# Side-chain changes in a nanobody directed at a KaiB family protein

A protein surface that mixes exposed hydrophobic groups with charges poses a double problem: a binder must cover the former while leaving the latter solvated or paired. The site examined here, on a circadian clock KaiB family protein from Alphaproteobacteria, was of this kind, and much of it lay in loops. All structures and all verdicts on binding came from computation, not measurement.

Target sequence: MSRGSTDRPFFHLHLFIAGETPGAERALAQRARLIEALGPGVAIEIVDILQSPAKAEAAGVIATPTLSDESRTPPRRIVGDLSDAAKVIEFFSLPRRSTSA

Starting nanobody: EVQLQESGGGLVQAGGSLRLSCAASGSISNVILAGWYRQAPGKQREVVAVIFSDGDTKYVDSVKGRFTISRDNAKNTVYLQMNSLKPEDTAVYYCNVEPADSGLPSEWGKGTLVTVSS

Computed backbone of the complex, before any changes:
Amino acid sequence: MSRGSTDRPFFHLHLFIAGETPGAERALAQRARLIEALGPGVAIEIVDILQSPAKAEAAGVIATPTLSDESRTPPRRIVGDLSDAAKVIEFFSLPRRSTSA
Amino acid sequence: EVQLQESGGGLVQAGGSLRLSCAASGSISNVILAGWYRQAPGKQREVVAVIFSDGDTKYVDSVKGRFTISRDNAKNTVYLQMNSLKPEDTAVYYCNVEPADSGLPSEWGKGTLVTVSS
């Protein structure tokens, strides 16, 4: 998957999945819902560990689905349940979509 | 509902400094993320700097070492100190905050124009 913009995203998260399983399909749907709620500068890159095992090893990820922000110290990760978009956004301290004045 | 008002912009020569202020209409003590954004003519709004509730900060690469974000919860104000300004920093600057819990995000304000001349 190519990166989504010409600039590096300010908030760059990774969603680790494993192949084309029902769990991966649920995770991808949950990612889509997150993106609808997110504000500027957020990207969630999909990493299929079956296609890119080196990226999973570099991040220390051995379970899927995992949503990860490696830019924080310590890194922040949610394993498994991404169904509550509001809790996910708050956990990662991400901007939500705002209305214009 | 928190409303935000940006101020402190103006015309400044390259190499100069400005301090932007973002006054909130209510308490920002439960804010998990506060940020400064900018929009140059013909471009999309981009994130410039954020400050997290634990005080950690993050900056876009083009402003690192030159800009400093800070907050003063007692004054319900977020600041952006801009040093060593360059013409490419010219933009309308906006602030925004994210409250904890299910509170609605703040609306974008009018912003404050920063013009950096060579």

Residues were numbered sequentially along each chain, not by an antibody scheme. Every change was made in the nanobody, and each mutant was compared with its parent, the best design up to that point. Initially, the framework and CDR2 covered target Phe10, CDR1 and CDR2 met target Phe11, and CDR3 lay against target Glu90, Pro95 and Arg96.

## p.Leu33Gly and p.Ala100Ile

This pair was predicted to weaken binding severely. Leu33 in CDR1 had rested against target Phe11, Leu94 and Pro95, whereas Ala100 in CDR3 only grazed target Glu90. The mutant could not be placed reliably on the target. Glycine probably left a hydrophobic gap, although this mutant alone could not separate the two changes.

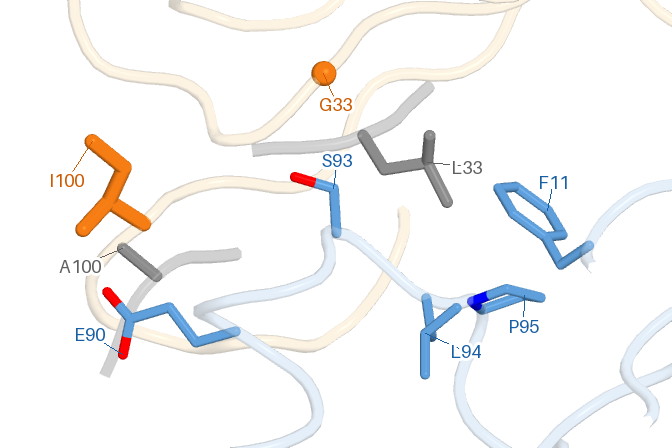
Changes p.Leu33Gly and p.Ala100Ile near target Phe11, Glu90, Leu94 and Pro95, with old side chains gray, new ones orange and target residues blue. Each close-up shows one of several predicted models, with close polar atoms joined by dashes; the text goes by what most predictions agree on, which may be fewer bonds.

## p.Lys58Met and p.Gly103Gln

The mutant came out far behind in the prediction. Lys58 in CDR2 had lain against target Phe10 and hydrogen-bonded to its backbone, while the backbone of Gly103 in CDR3 bonded to target Arg96. No credible complex emerged. Methionine cannot donate lysine's hydrogen bond, and glutamine may have restricted the loop, so either could have been responsible.

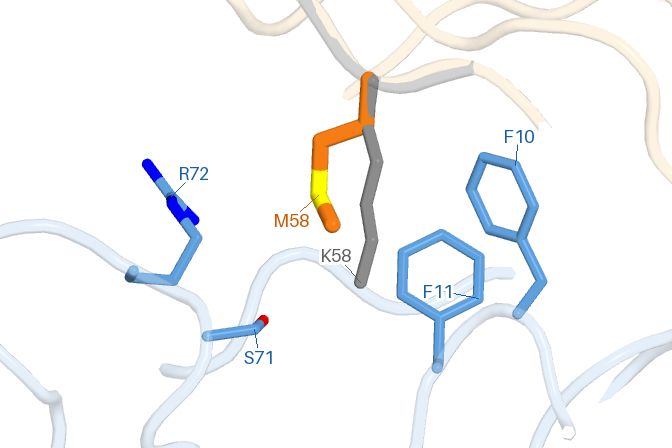
Change p.Lys58Met, laid onto the parent's pose, near target Phe10, Phe11, Ser71 and Arg72.

## p.Lys58Gln and p.Pro99Asp

Together these changes were predicted to be very harmful, and the binding geometry became uncertain. Glutamine can donate a hydrogen bond but lacks lysine's reach toward target Phe10. Pro99 had made little contact with target Arg96, yet its ring may have held CDR3 in shape.

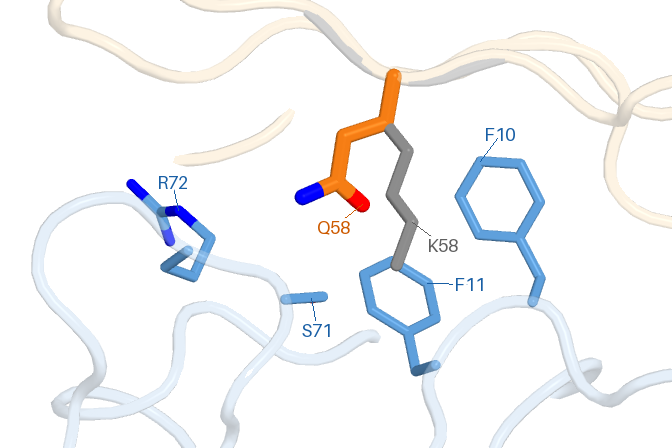
Change p.Lys58Gln, superposed on the parent complex, near target Phe10, Ser71 and Arg72.

## p.Lys58Asn and p.Gly103Arg

A much weaker binder was expected from this combination, for which no dependable model was obtained. Asparagine shortened the side chain that had reached target Phe10, and arginine introduced bulk and positive charge where glycine had bonded to target Arg96. Both were plausible liabilities.

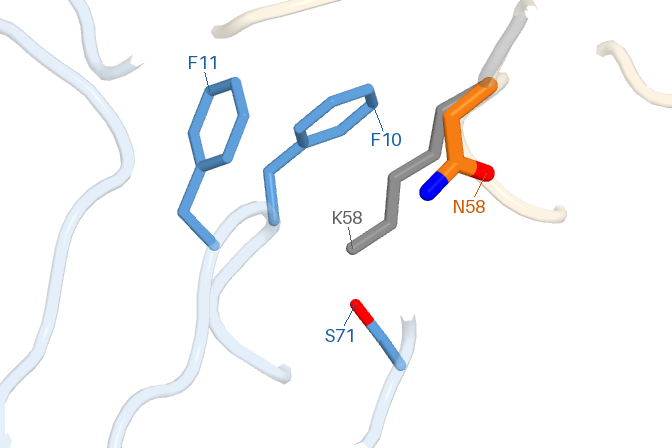
Change p.Lys58Asn, laid onto the parent's pose, near target Phe10, Phe11 and Ser71.

## p.Leu33Gly

Alone, p.Leu33Gly was predicted to impair binding greatly. Removing the side chain that touched target Phe11, Leu94 and Pro95 again left the complex unresolved. This change was therefore sufficient to account for the first mutant's result, presumably because the leucine joined two separate stretches of the target into one hydrophobic cluster.

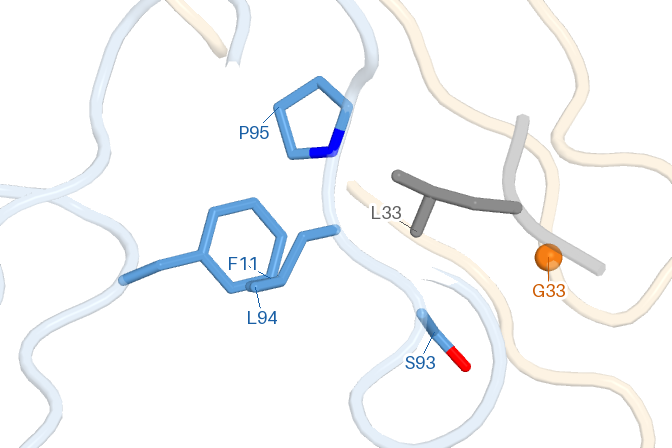
Change p.Leu33Gly beside target Phe11, Ser93, Leu94 and Pro95.

## p.Leu104Arg

This CDR3 change was predicted to be harmless but brought no gain, and it was not retained. Leucine and arginine alike only brushed target Arg96, suggesting that the position was too peripheral in this parent for its charge to matter.

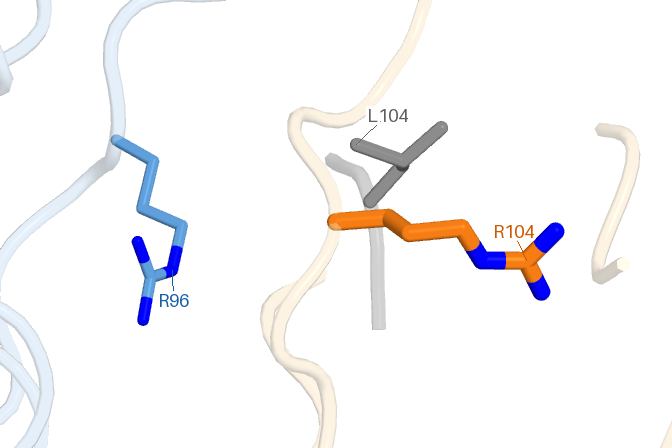
Change p.Leu104Arg beside target Arg96.

## p.Asp101Arg

Reversing this CDR3 charge left predicted binding essentially unchanged, so the parent was kept. Asp101 had sat near the like-charged target Glu90. Arginine removed that pairing without forming a salt bridge. The hydrogen bond from the nanobody's backbone to Glu90 persisted, and apparently mattered more than the side chain.

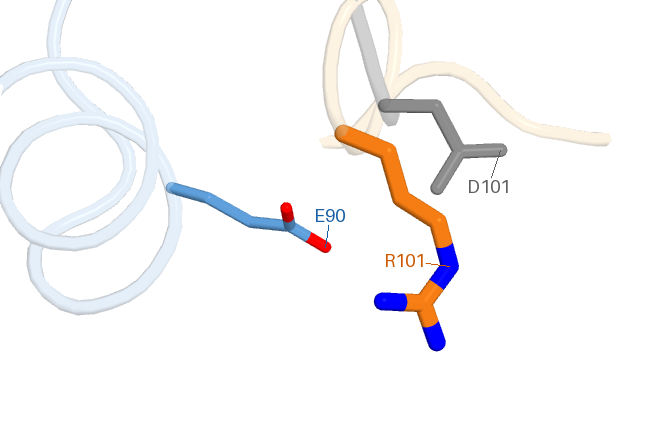
Change p.Asp101Arg beside target Glu90.

## p.Phe52Asp

The change was predicted to weaken binding drastically. Phe52 in CDR2 had fitted against target Phe11, Arg72 and Ser93, and without it no reliable arrangement was found. Although aspartate might in principle pair with Arg72, it probably could not replace a broad aromatic face, and burying a carboxylate beside Phe11 would be costly.

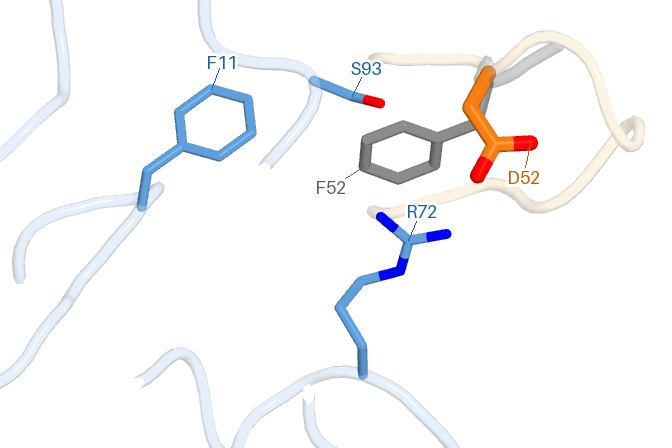
Change p.Phe52Asp, superposed on the parent complex, near target Phe11, Arg72 and Ser93.

## p.Lys58Arg

The mutant came out level with its parent in the prediction and was not adopted. Arginine preserved both the nonpolar contact and the backbone hydrogen bond with target Phe10. It added a bond to target Ser71 but approached the like-charged target Arg72. Elsewhere, Glu98 lost contact with target Pro95, and Asp101 lost its bond to target Glu90. A long, basic side chain thus seemed sufficient here.

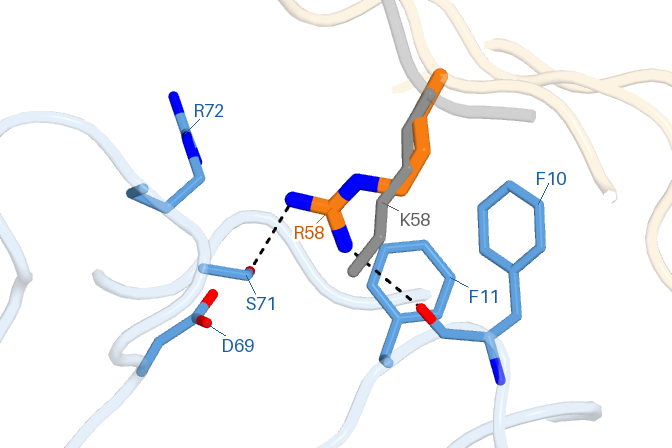
Change p.Lys58Arg among target Phe10, Asp69, Ser71 and Arg72.

## p.Ile32Lys

This CDR1 change was predicted to be neutral, and the parent stood. Where isoleucine had simply leaned on target Glu90, lysine formed a salt bridge with it, touched target Ser93 and bonded to the backbone of target Leu94. Asp54 also gained a salt bridge with target Arg76. However, the lysine lay near target Arg96, whose salt bridge with Glu98 disappeared, as did some framework contacts. Gains and losses appeared to cancel.

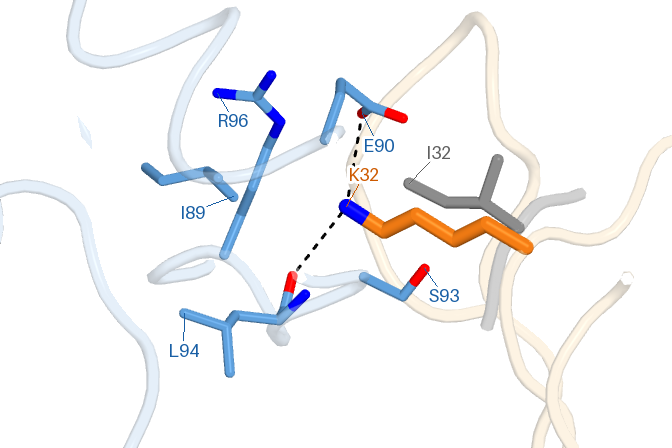
Change p.Ile32Lys near target Glu90, Ser93, Leu94 and Arg96.

## p.Val50Trp and p.Glu98Leu

The double mutant was expected to be a far weaker binder. Val50 in CDR2 had nestled against target Phe10 and Phe11. Glu98 in CDR3 had contacted target Pro95 and engaged target Arg96 through both a salt bridge and a backbone hydrogen bond. The new complex was poorly defined. Tryptophan may have crowded the phenylalanines and leucine offered no polar group, but their effects were not separated.

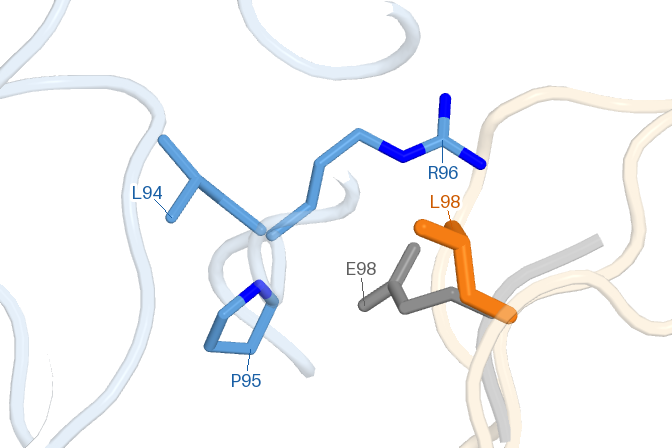
Change p.Glu98Leu, laid onto the parent's pose, near target Leu94, Pro95 and Arg96.

## p.Lys58Asn

On its own, p.Lys58Asn was predicted to impair binding, though less than when paired with p.Gly103Arg. The nanobody adopted a different orientation, with asparagine touching target Arg8, Phe10 and Pro40 and bonding to the backbones of target Pro9 and Pro40. The bond to the Phe10 backbone was gone. The shorter, neutral side chain seemingly could not maintain the arrangement that lysine and arginine supported.

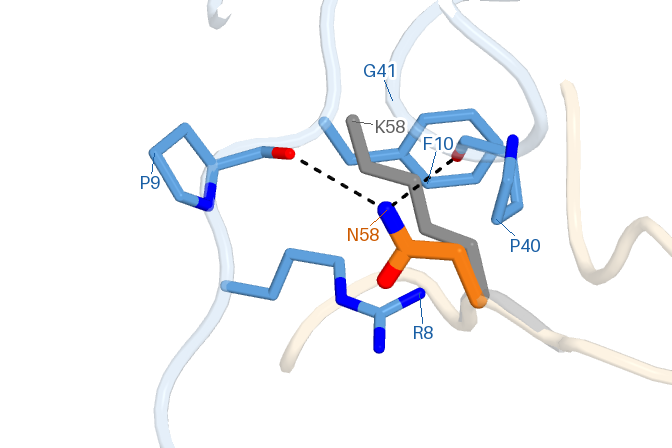
Change p.Lys58Asn, with the parent laid onto the new pose, near target Arg8, Pro9, Phe10 and Pro40.

## p.Asp56Tyr and p.Lys58Tyr

These CDR2 changes came out well behind in the prediction, with no trustworthy placement of the nanobody. Asp56 had made no consistent contact in this parent. Replacing Lys58 exchanged a flexible chain at target Phe10 for a rigid ring, a likely cause, although the second tyrosine could also have contributed.

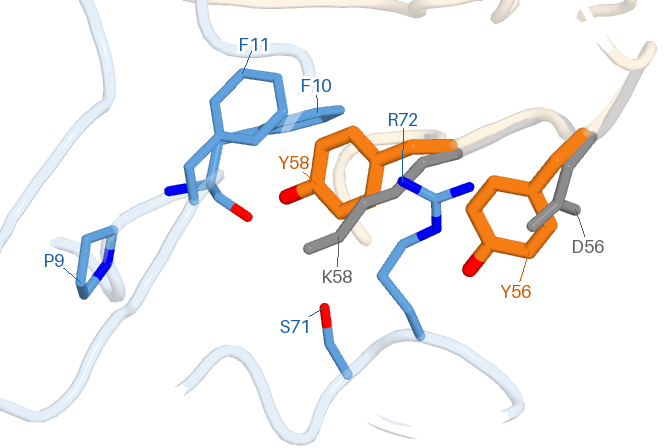
Changes p.Asp56Tyr and p.Lys58Tyr, superposed on the parent complex, near target Pro9, Phe10, Ser71 and Arg72.

## p.Glu98Gln

This change was predicted to strengthen binding, and the mutant became the parent. Glutamine gave up the salt bridge with target Arg96 but kept the backbone bond to it and the contacts with Pro95 and Arg96. It also bonded to the backbone of target Leu94. An amide can donate a hydrogen bond where a carboxylate cannot, which probably suited this exposed main chain.

Elsewhere, Leu104 settled against target Arg96 and Asp54 paired with target Arg76. Contacts were lost between Leu33 and target Leu94, Tyr37 and target Pro40, and Val60 and target Phe10.

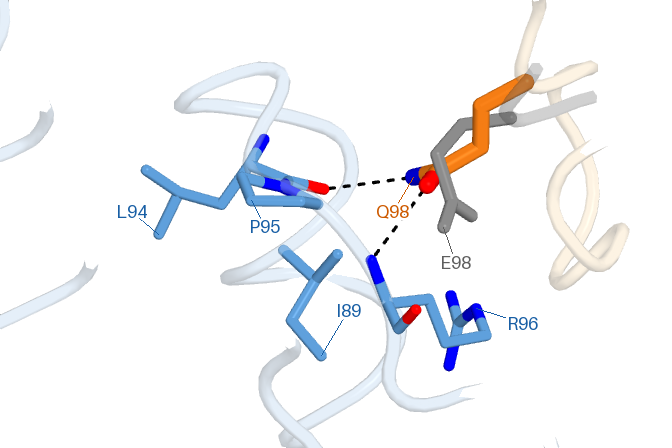
Change p.Glu98Gln beside target Ile89, Leu94, Pro95 and Arg96.

## p.Asp56Thr and p.Pro105Ile

Against the new parent, this pair was predicted to be harmful. Asp56 had by then formed a salt bridge with target Arg72 and a bond to the backbone of target Thr73, while Pro105 in CDR3 rested on target Arg96. Neither replacement held a lasting contact. Asp54 also lost its salt bridges, and Lys58 its bond to target Ser71. Restored framework contacts and a new bond from the Ser106 backbone to target Ser98 apparently did not compensate.

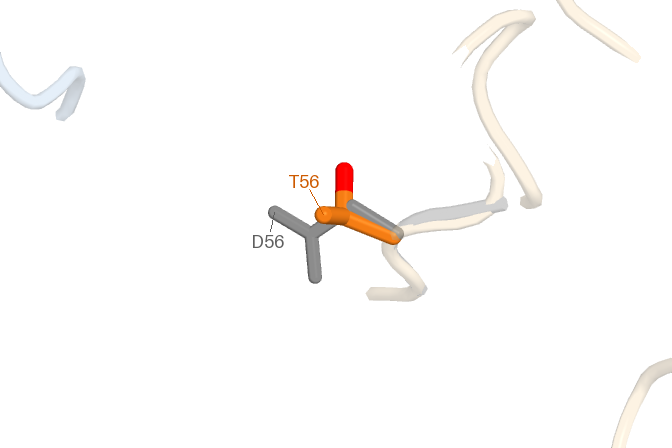
Change p.Asp56Thr, with the parent laid onto the new pose and no target residue close enough to be drawn.

## p.Tyr59Phe and p.Leu104Arg

The combination was predicted to weaken binding sharply. Position 59 in CDR2 only skimmed target Phe10 with either ring, but Arg104 lost the contact that leucine now made with target Arg96. The nanobody shifted, Gln98 disengaged from target Leu94 and Pro95, and Gly103 lost its bond to Arg96. The previously tolerated arginine may have been repelled in this closer setting, although a role for the missing tyrosine hydroxyl was not excluded.

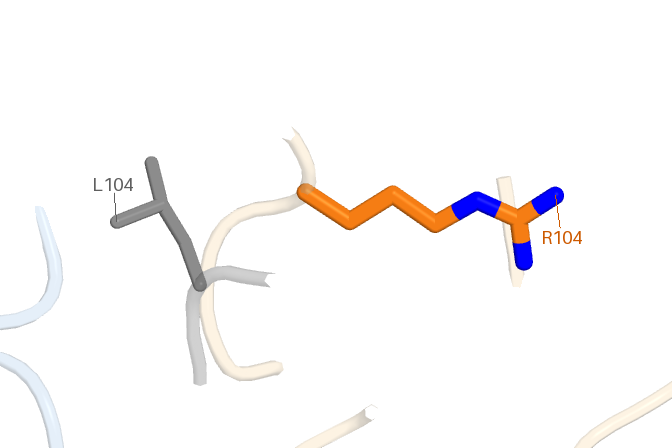
Change p.Leu104Arg, with the parent laid onto the new pose and no target residue near enough to be drawn.

## p.Ile32Val and p.Asp54Ala

These changes were predicted to be helpful, and both were carried forward. Valine made lighter contact than isoleucine with target Glu90 and Ser93, and alanine in CDR2 gave up the salt bridges with target Arg72 and Arg76. Lys58 gained contact with target Ser71, and the Ser102 backbone bonded to Glu90, while Gly103 released target Arg96. Smaller side chains may have allowed a better seating, but the contacts did not clearly explain the gain, and neither change was tested alone.

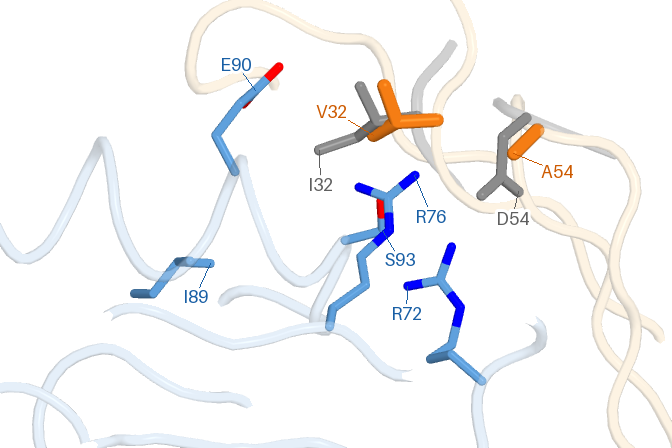
Changes p.Ile32Val and p.Asp54Ala near target Arg72, Arg76, Glu90 and Ser93.

## The resulting design

The best design carried p.Ile32Val, p.Asp54Ala and p.Glu98Gln. It was expected to be a much stronger binder than the starting nanobody, and its interface was modelled with confidence.

Final nanobody: EVQLQESGGGLVQAGGSLRLSCAASGSISNVVLAGWYRQAPGKQREVVAVIFSAGDTKYVDSVKGRFTISRDNAKNTVYLQMNSLKPEDTAVYYCNVQPADSGLPSEWGKGTLVTVSS

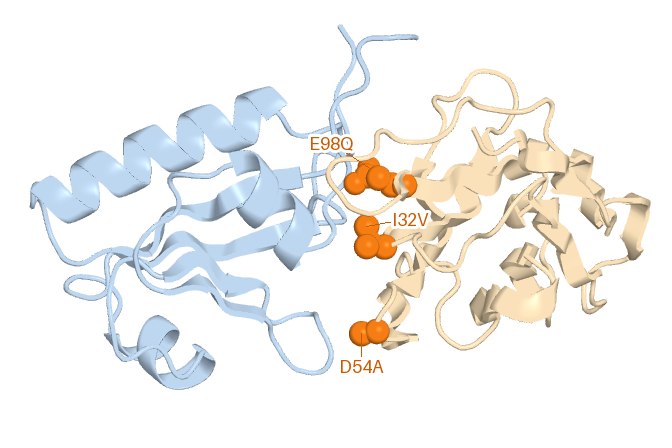
The final complex, with the target pale blue, the nanobody pale orange and side chains differing from the start as orange spheres.

## What the predictions favored

The predictions favored hydrophobic cover for target Phe10, Phe11 and Pro95, supplied by Leu33, Val47, Val50 and the aromatic Phe52. They also favored hydrogen bonds to the target's main chain, from a long, basic residue at position 58 to Phe10 and from a neutral glutamine at position 98 to Leu94 and Arg96. In the best design, Asp56 paired with target Arg72, Leu104 and Pro105 lay against target Arg96, and the backbones of residues 101 and 102 engaged target Glu90.

The clearest changes to avoid were glycine at position 33, aspartate at 52 and asparagine at 58. Bulk at 50 or 103, arginine at 104 alongside Gln98, and loss of Asp56 or the CDR3 prolines were suspect only on the evidence of double mutants. Salt bridges were a poor guide: adding one at position 32 brought no predicted gain, and those at 54 and 98 proved dispensable in the models. The modelled site favored nonpolar fit and backbone hydrogen bonding over additional charge pairs.